# A nanobody against a MoaD/ThiS family protein

A glutamate stood on a strand of the target, with its side chain and its backbone both within reach of a nanobody. The target was a MoaD/ThiS family protein from Dehalococcoidia. Nothing here was measured in a laboratory: the structures and all effects on binding were model predictions.

Target sequence: MKAVNNSISGVEEAVAKYTVEMFGLTSVVSGKRKAEMELGENVKLTDIVHGLKKVAPSLAGEVIHRDTDYLMEGFAFNINGRFYSDDRNLVLKESDRIILLAMATIG

Starting nanobody: DVQLVESGGGLVQPGGSLRLSCAASGRTSSIVATGWFRQAPGKAREFVVAISLSGRIYDAVSLEGRFTISRDNAKNTVYLQINSLRPEDTAVYYCASSRVFLIGETPRPETYDYWGQGTLVTVSS

Predicted complex (target, then binder):
Amino acid sequence: MKAVNNSISGVEEAVAKYTVEMFGLTSVVSGKRKAEMELGENVKLTDIVHGLKKVAPSLAGEVIHRDTDYLMEGFAFNINGRFYSDDRNLVLKESDRIILLAMATIG
Amino acid sequence: DVQLVESGGGLVQPGGSLRLSCAASGRTSSIVATGWFRQAPGKAREFVVAISLSGRIYDAVSLEGRFTISRDNAKNTVYLQINSLRPEDTAVYYCASSRVFLIGETPRPETYDYWGQGTLVTVSS
Repeated sequence: MKAVNNSISGVEEAVAKYTVEMFGLTSVVSGKRKAEMELGENVKLTDIVHGLKKVAPSLAGEVIHRDTDYLMEGFAFNINGRFYSDDRNLVLKESDRIILLAMATIG
Repeated sequence: DVQLVESGGGLVQPGGSLRLSCAASGRTSSIVATGWFRQAPGKAREFVVAISLSGRIYDAVSLEGRFTISRDNAKNTVYLQINSLRPEDTAVYYCASSRVFLIGETPRPETYDYWGQGTLVTVSS
């Protein structure tokens, strides 16, 4: 792809690739094991959810709320081994391993 | 919060060329992809070509390389060069942009967040 060797516009590090892995129920609902997307700077969980609704529309109403960029109750992200459901301050990096999972809950 | 304005449409003879422009303004820092769609009379809006901020380009297979997209980041402007125009290229051309670029998937209108008003290209013999 275009190397930024002589680029004058300062687009380096403005865009990165993010991969969301899905297993179990989330993979069944989406029909996918991975969702790949390019996102801009200061990527939050809501940006990932926004992209997921576009990659896998079947997640809306089942795993992700139709009207918001938040997960429905019973689902969470596992990022680098830690679980997150609606952390609004977490900023993601291209190197992060992001997994979308159903959690066992007692409702 | 993002506005897209297309320009450069008009009447052209078959075999001619046009260059369309899409100027973006407003909160453009969140845009990672810009593309062109078109809608001929009586038809659904269809994908033409898109470019991501990283320089990835996706184009519709059926267009045979006649449509070339480029980006001027300093002007927040994306261009569509249309060559070897044919009567079936007659359509309203829409610029669209998105906060996410889907990798490995053909762009669809419903995956774009912001839309311009369109610019008409008419190709007549």

Residues were numbered sequentially along each chain, without an antibody numbering scheme. That glutamate was the target's Glu38. At the start, Ser52, Ser54 and Arg56 of the binder's CDR2 met its side chain, while CDR3 paired backbone to backbone with its strand. CDR3 also reached a neighboring target helix carrying His50, Lys54 and Val55. Each mutant was made from the running best and compared with it.

## 1. S54D+R56Y

The CDR2 mutations S54D+R56Y were predicted to weaken binding sharply. The binder's Ser54 had donated a hydrogen bond to the target's Glu38, and Arg56 had formed a salt bridge with it. The mutant could not be placed reliably on the target. Removing a positive charge and adding a negative one beside a glutamate was a plausible cause. The starting design remained the running best.

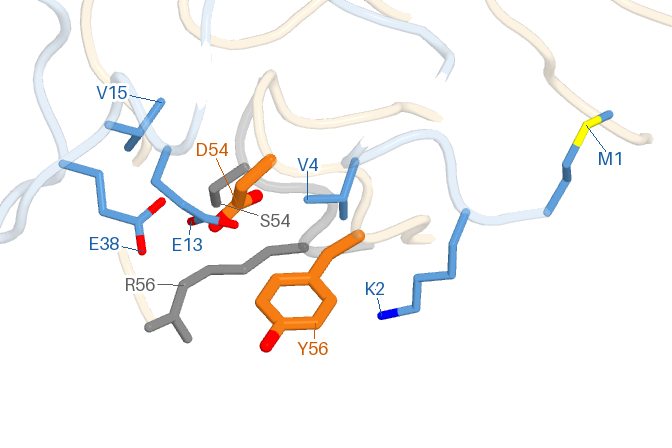
S54D+R56Y near the target's Val15 and Glu38, with old side chains in gray, new ones in orange and target residues in blue. Each close-up shows one of several predicted models, with close polar atoms joined by dashes; a bond that most other predictions lack is treated as absent in the text.

## 2. Y58F+D113L

With Y58F+D113L, computed binding went up, and both mutations were carried forward. Position 58 in CDR2 had no lasting contact before or after. In CDR3, Asp113 had bonded to the target's His50 and Lys54, and leucine gave up both. The binder's Ser98 and Arg99 also let go of that helix, while Val32 in CDR1 settled against the target's Glu38. These contacts, mostly losses, did not explain the gain.

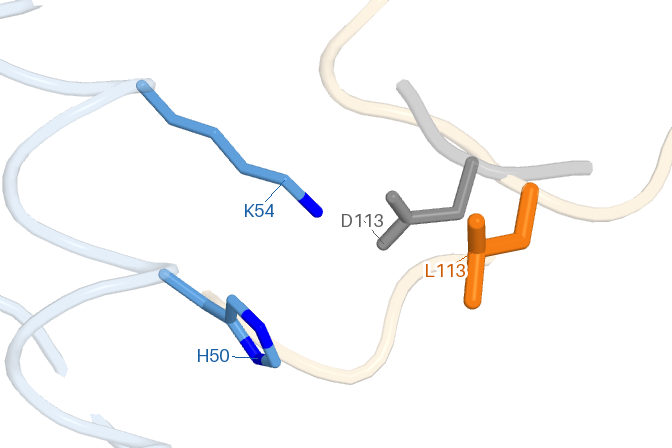
D113L beside the target's His50 and Lys54.

## 3. F101L+T111N

F101L+T111N, both in CDR3, was computed to be strongly unfavorable and was dropped. The binder's Phe101 had lain against the target's Glu38 and paired with its backbone, and the backbone of Thr111 had bonded to the target's Lys54. No dependable complex emerged. Both new residues could in principle keep those backbone bonds, so side-chain shape may have mattered at either position.

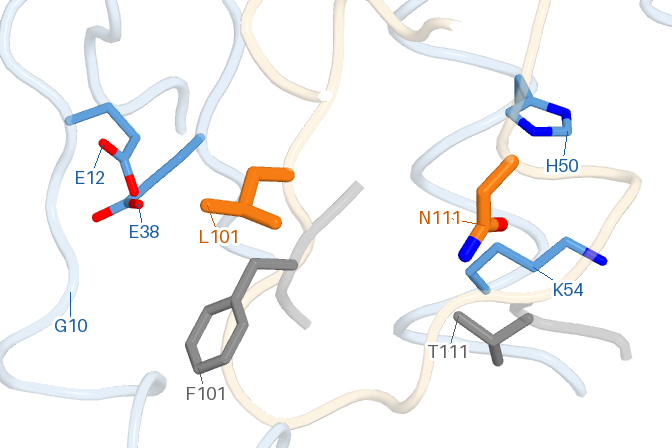
F101L+T111N with the target's Glu38, His50 and Lys54.

## 4. R56D+G104D

Computed binding fell steeply with R56D+G104D, and the running best stood. In CDR2, Arg56 had bridged to the target's Glu38, despite lying near the like charge of Lys17. Gly104 in CDR3 had made no consistent contact. The mutant's position was uncertain. Aspartate at 56 probably repelled the glutamate, though losing a flexible glycine could also have disturbed CDR3.

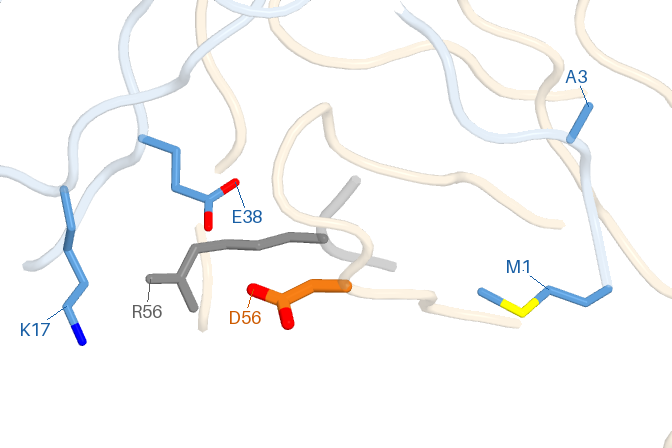
R56D near the target's Lys17 and Glu38.

## 5. I57W

I57W was predicted to strengthen binding and became the running best. Ile57 in CDR2 had not engaged the target. Tryptophan lay along the target's Asn5, Asn6 and Ser7 and made a backbone hydrogen bond with Asn5, so its broad ring may have offered that stretch a surface to rest on. Elsewhere, the binder's Arg99 regained the target's His50, and Arg56 was no longer close to the target's Lys17.

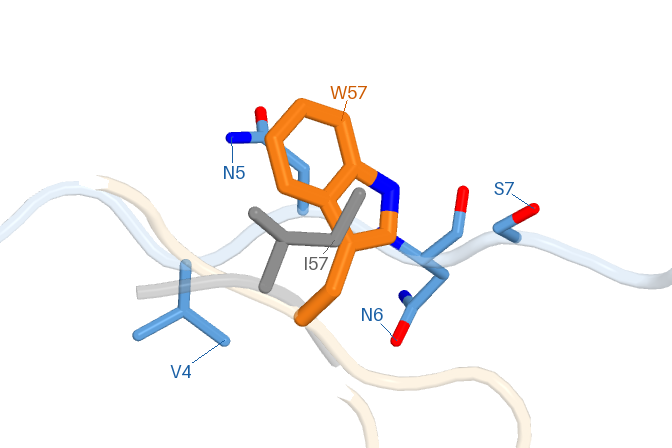
I57W beside the target's Val4, Asn5, Asn6 and Ser7.

## 6. T111D

On its own, T111D sent computed binding far down, and it was set aside. Thr111 in CDR3 had by now only grazed the target's Lys54. An aspartate near a lysine might have seemed a natural match, yet the model found no convincing arrangement for the complex. So faint an original contact did not account for the loss.

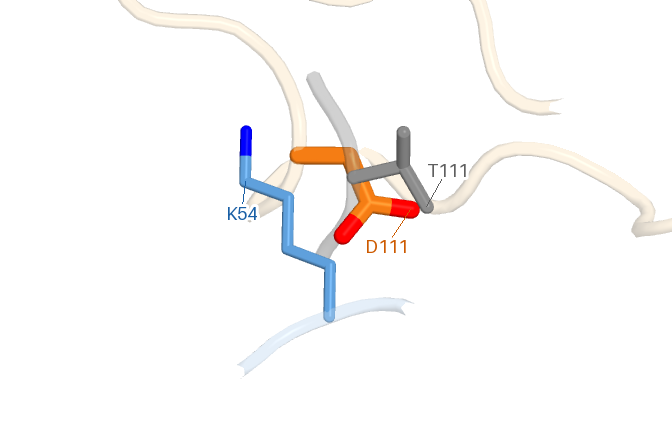
T111D beside the target's Lys54.

## 7. L102N+T111I

The CDR3 pair L102N+T111I was predicted to weaken binding greatly and was not kept. The binder's Leu102 had nestled against the target's Lys54 and Val55, while Thr111 only brushed Lys54. No trustworthy placement resulted. Polar asparagine presumably suited a valine and the hydrocarbon stem of a lysine poorly, but the mutation at 111 could have contributed too.

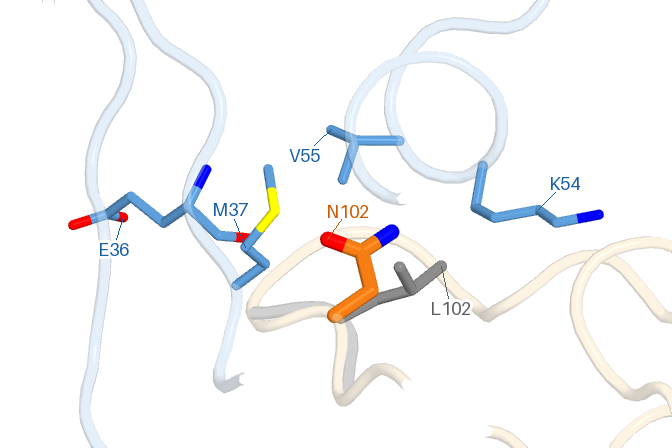
L102N near the target's Lys54 and Val55, with the mutant laid onto the earlier design's pose.

## 8. I103P

I103P was computed to be highly unfavorable, leaving the running best unchanged. Ile103 in CDR3 had covered the target's Lys17, Glu36 and Met37 and had paired with the backbone of Glu36. The mutant lacked a well-defined binding mode. Proline has no amide hydrogen and constrains the chain, so it likely disrupted that strand pairing.

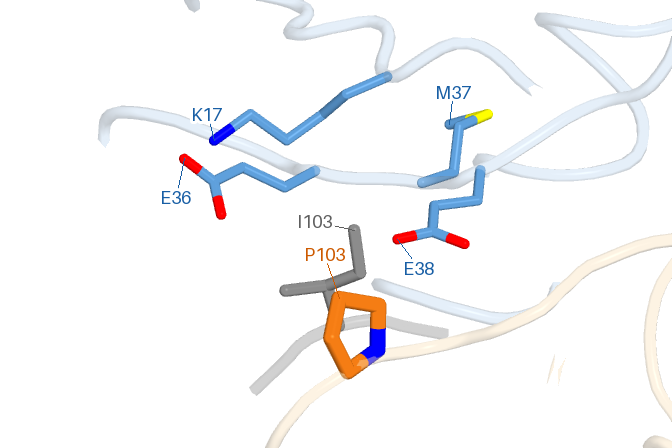
I103P with the target's Lys17, Glu36, Met37 and Glu38.

## 9. G55V+V100Y

For G55V+V100Y, computed binding dropped a long way, and neither mutation was retained. Gly55 in CDR2 had skimmed the target's Asn5 and Asn6. Val100 in CDR3 had sat between strand and helix, among the target's Met37, Leu39, Gly51 and Lys54. The model could not settle on a complex. Tyrosine may have overfilled that hollow, or valine may have strained the CDR2 turn.

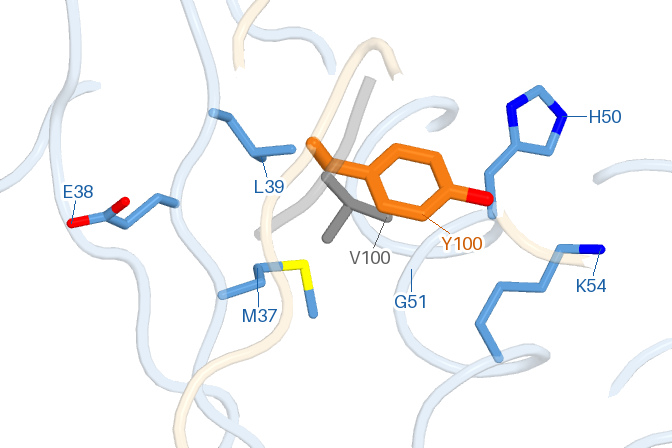
V100Y among the target's Met37, Leu39, Gly51 and Lys54.

## 10. S54T+F58Y

Modest as they looked, the CDR2 mutations S54T+F58Y were predicted to weaken binding severely, and they were discarded. Ser54 had hydrogen-bonded to the target's Glu38, whereas threonine leaned on the target's Val15 instead. The ring at binder position 58 shifted from the target's Lys2 to Met1 and Ala3. The lost hydrogen bond was the likelier cause, although neither mutation was tested alone.

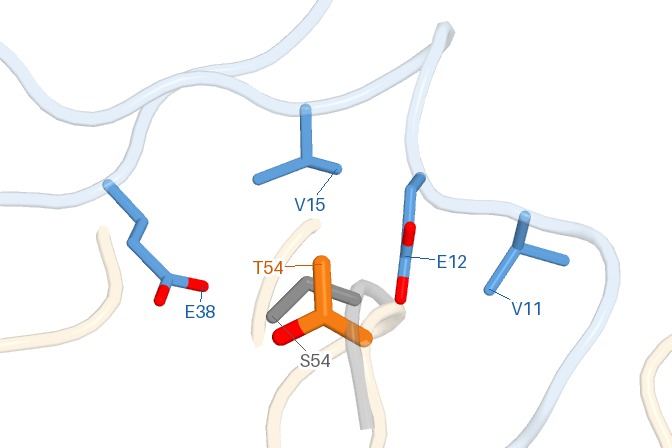
S54T near the target's Val15 and Glu38.

## 11. V100Q

With V100Q alone, computed binding went down heavily, so valine stayed. The binder's Val100 had filled the hollow lined by the target's Met37, Leu39, Gly51 and Lys54, and the glutamine mutant could not be docked with any certainty. Together with the earlier tyrosine mutant, this suggested a site suited to a compact, nonpolar side chain.

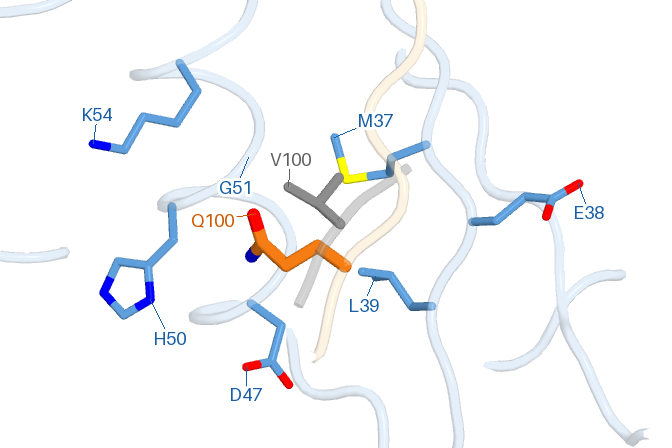
V100Q among the target's Met37, Leu39, Gly51 and Lys54.

## 12. L53F+G55N

L53F+G55N in CDR2 was computed to be very unfavorable and went no further. The binder's Leu53 had rested on the target's Val15, and Gly55 had lightly touched the target's Asn5 and Asn6. The mutant's orientation was unresolved. Both mutations added bulk next to the serines that held Glu38, and either might have pushed the loop out of place.

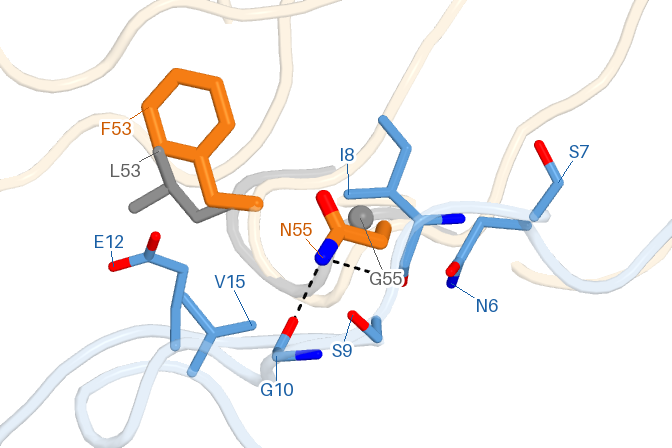
L53F+G55N near the target's Asn6, Ser7 and Val15.

## 13. S98D+T111D

Computed binding rose with S98D+T111D, which became the running best. In CDR3, Ser98 had been out of contact, and aspartate there formed a salt bridge with the target's Lys54. Asp111 lay against the same lysine and bonded to it through its backbone. The binder's Glu110 lost its own bond to that lysine, and Arg99 left the target's His50. Because T111D alone had been strongly unfavorable in the same background, S98D made the difference, plausibly through the salt bridge.

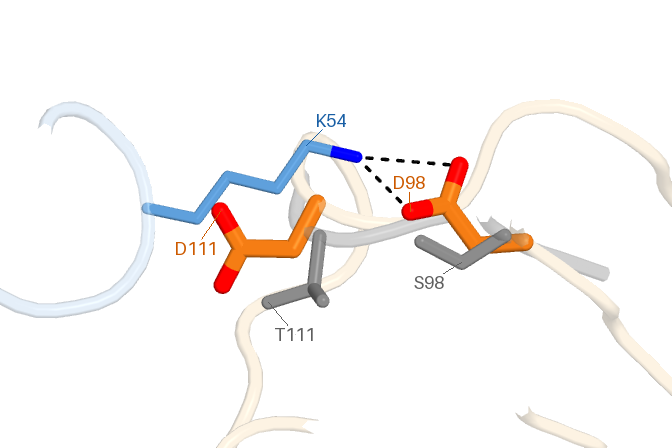
S98D+T111D around the target's Lys54.

## 14. S54H+R56G

S54H+R56G in CDR2 was predicted to weaken binding markedly and was abandoned. His54 still hydrogen-bonded to the target's Glu38, but glycine at 56 gave up the salt bridge. The binder's Leu53 came off the target's Val15, and Ile103 lost its backbone bond to the target's Glu36. New contacts from the binder's Arg99 to the target's His50 and Asp69 apparently did not compensate.

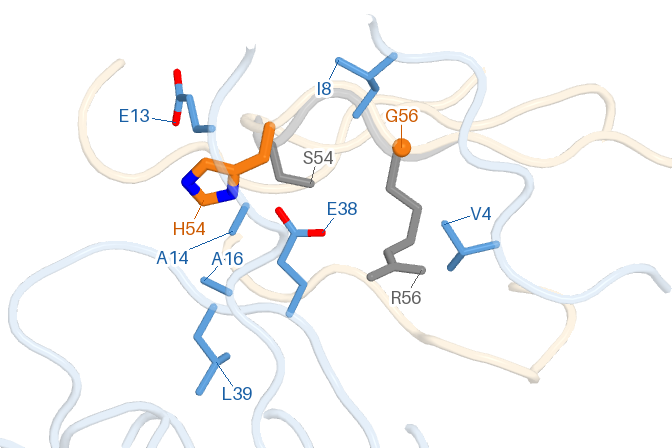
S54H+R56G near the target's Ala16 and Glu38, with the old binder laid onto the new pose.

## 15. F58E+E105V

F58E+E105V was computed to be favorable, and both mutations were carried forward. Position 58 in CDR2 had no regular target partner with either side chain. In CDR3, Glu105 had bridged to the target's Lys32 and touched Val55; valine kept only the Val55 contact. The binder's Val100 also lost touch with the target's Lys54. One valine may have suited another, but the contacts did not show which mutation helped.

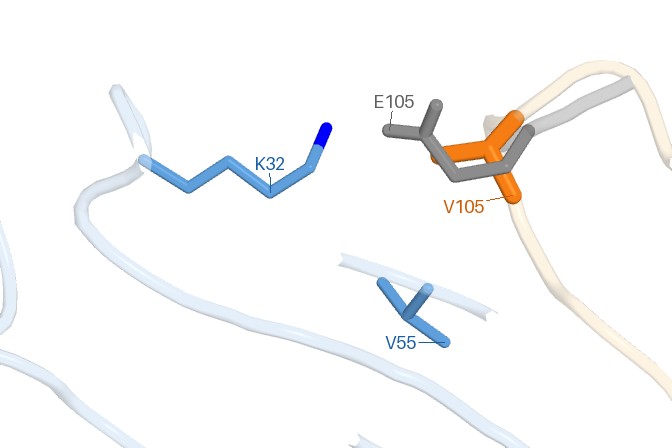
E105V with the target's Lys32 and Val55.

## 16. I103Y+R108V

Computed binding declined steeply with the CDR3 mutations I103Y+R108V, and the running best held. Tyr103 kept the isoleucine's contacts with the target's Lys17, Glu36 and Met37, including the backbone bond, and added a hydrogen bond to Glu38. Val108 lost the arginine's contact with the target's Pro57. That loss or the bulk of tyrosine may have been responsible; an extra hydrogen bond was no guarantee of a gain.

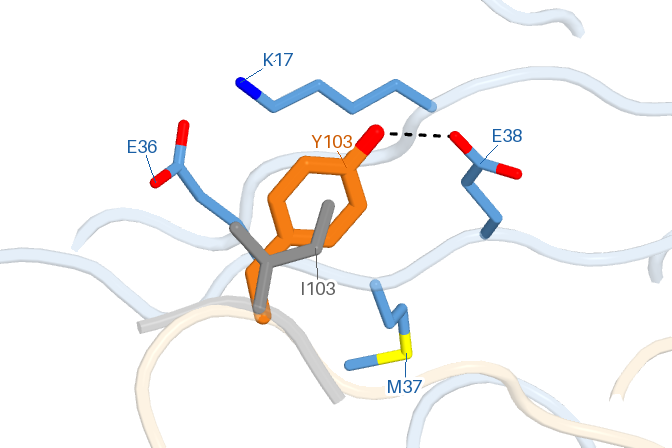
I103Y with the target's Lys17, Glu36, Met37 and Glu38.

## 17. W57T+V105E

W57T+V105E left computed binding essentially unchanged and was not adopted. Trp57 in CDR2 no longer held the target consistently, and neither did threonine. In CDR3, Glu105 traded the contact with the target's Val55 for the salt bridge to Lys32. Neither tryptophan nor valine appeared essential by then, although opposing effects could have cancelled.

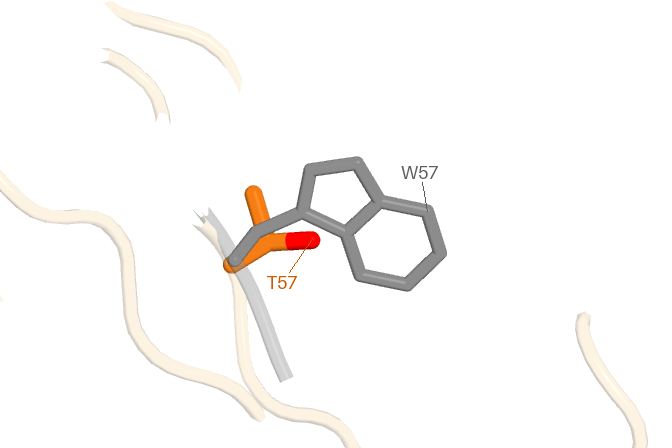
W57T, with no target residue close enough to be drawn.

## What the target wanted

The best design overall came from mutant 15. It differed from the start by I57W+Y58E+S98D+E105V+D111 in place of threonine, along with D113L. It was predicted to bind far more strongly, with a confidently modelled interface.

Final nanobody: DVQLVESGGGLVQPGGSLRLSCAASGRTSSIVATGWFRQAPGKAREFVVAISLSGRWEDAVSLEGRFTISRDNAKNTVYLQINSLRPEDTAVYYCASDRVFLIGVTPRPEDYLYWGQGTLVTVSS

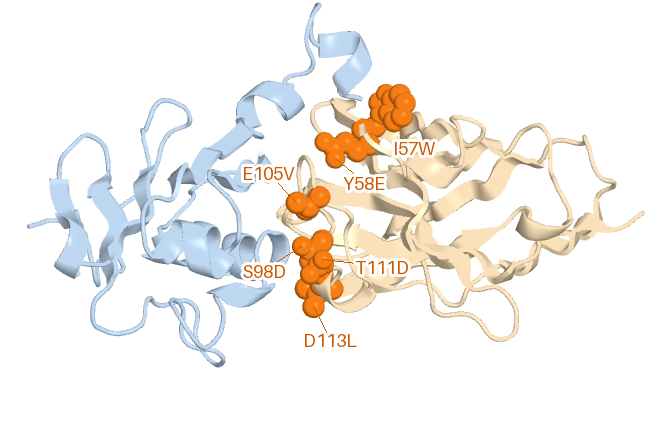
The whole final complex, with the target in pale blue, the binder in pale orange and side chains that differ from the start as orange spheres.

The predictions favored a CDR3 laid along the target's strand, with the backbones of the binder's Phe101 and Ile103 bonded to Glu38 and Glu36. They favored a compact, nonpolar Val100 against the target's Met37, Leu39 and Gly51, with hydrophobic Leu102 alongside. On the helix, the target's Lys54 was best served by an aspartate at binder position 98, and aspartate at 111 was favorable only in its company.

In CDR2, the favored arrangement kept the small hydroxyls of Ser52 and Ser54 and the positive charge of Arg56 around the target's Glu38, with Leu53 on the target's Val15. That evidence came from paired mutations, so individual needs were less certain. Binder positions 57, 58, 105 and 113 appeared more accommodating.

The predictions argued against acidic residues facing Glu38, larger or polar side chains at binder position 100, proline in the paired stretch of CDR3, and added bulk at binder positions 53 to 55.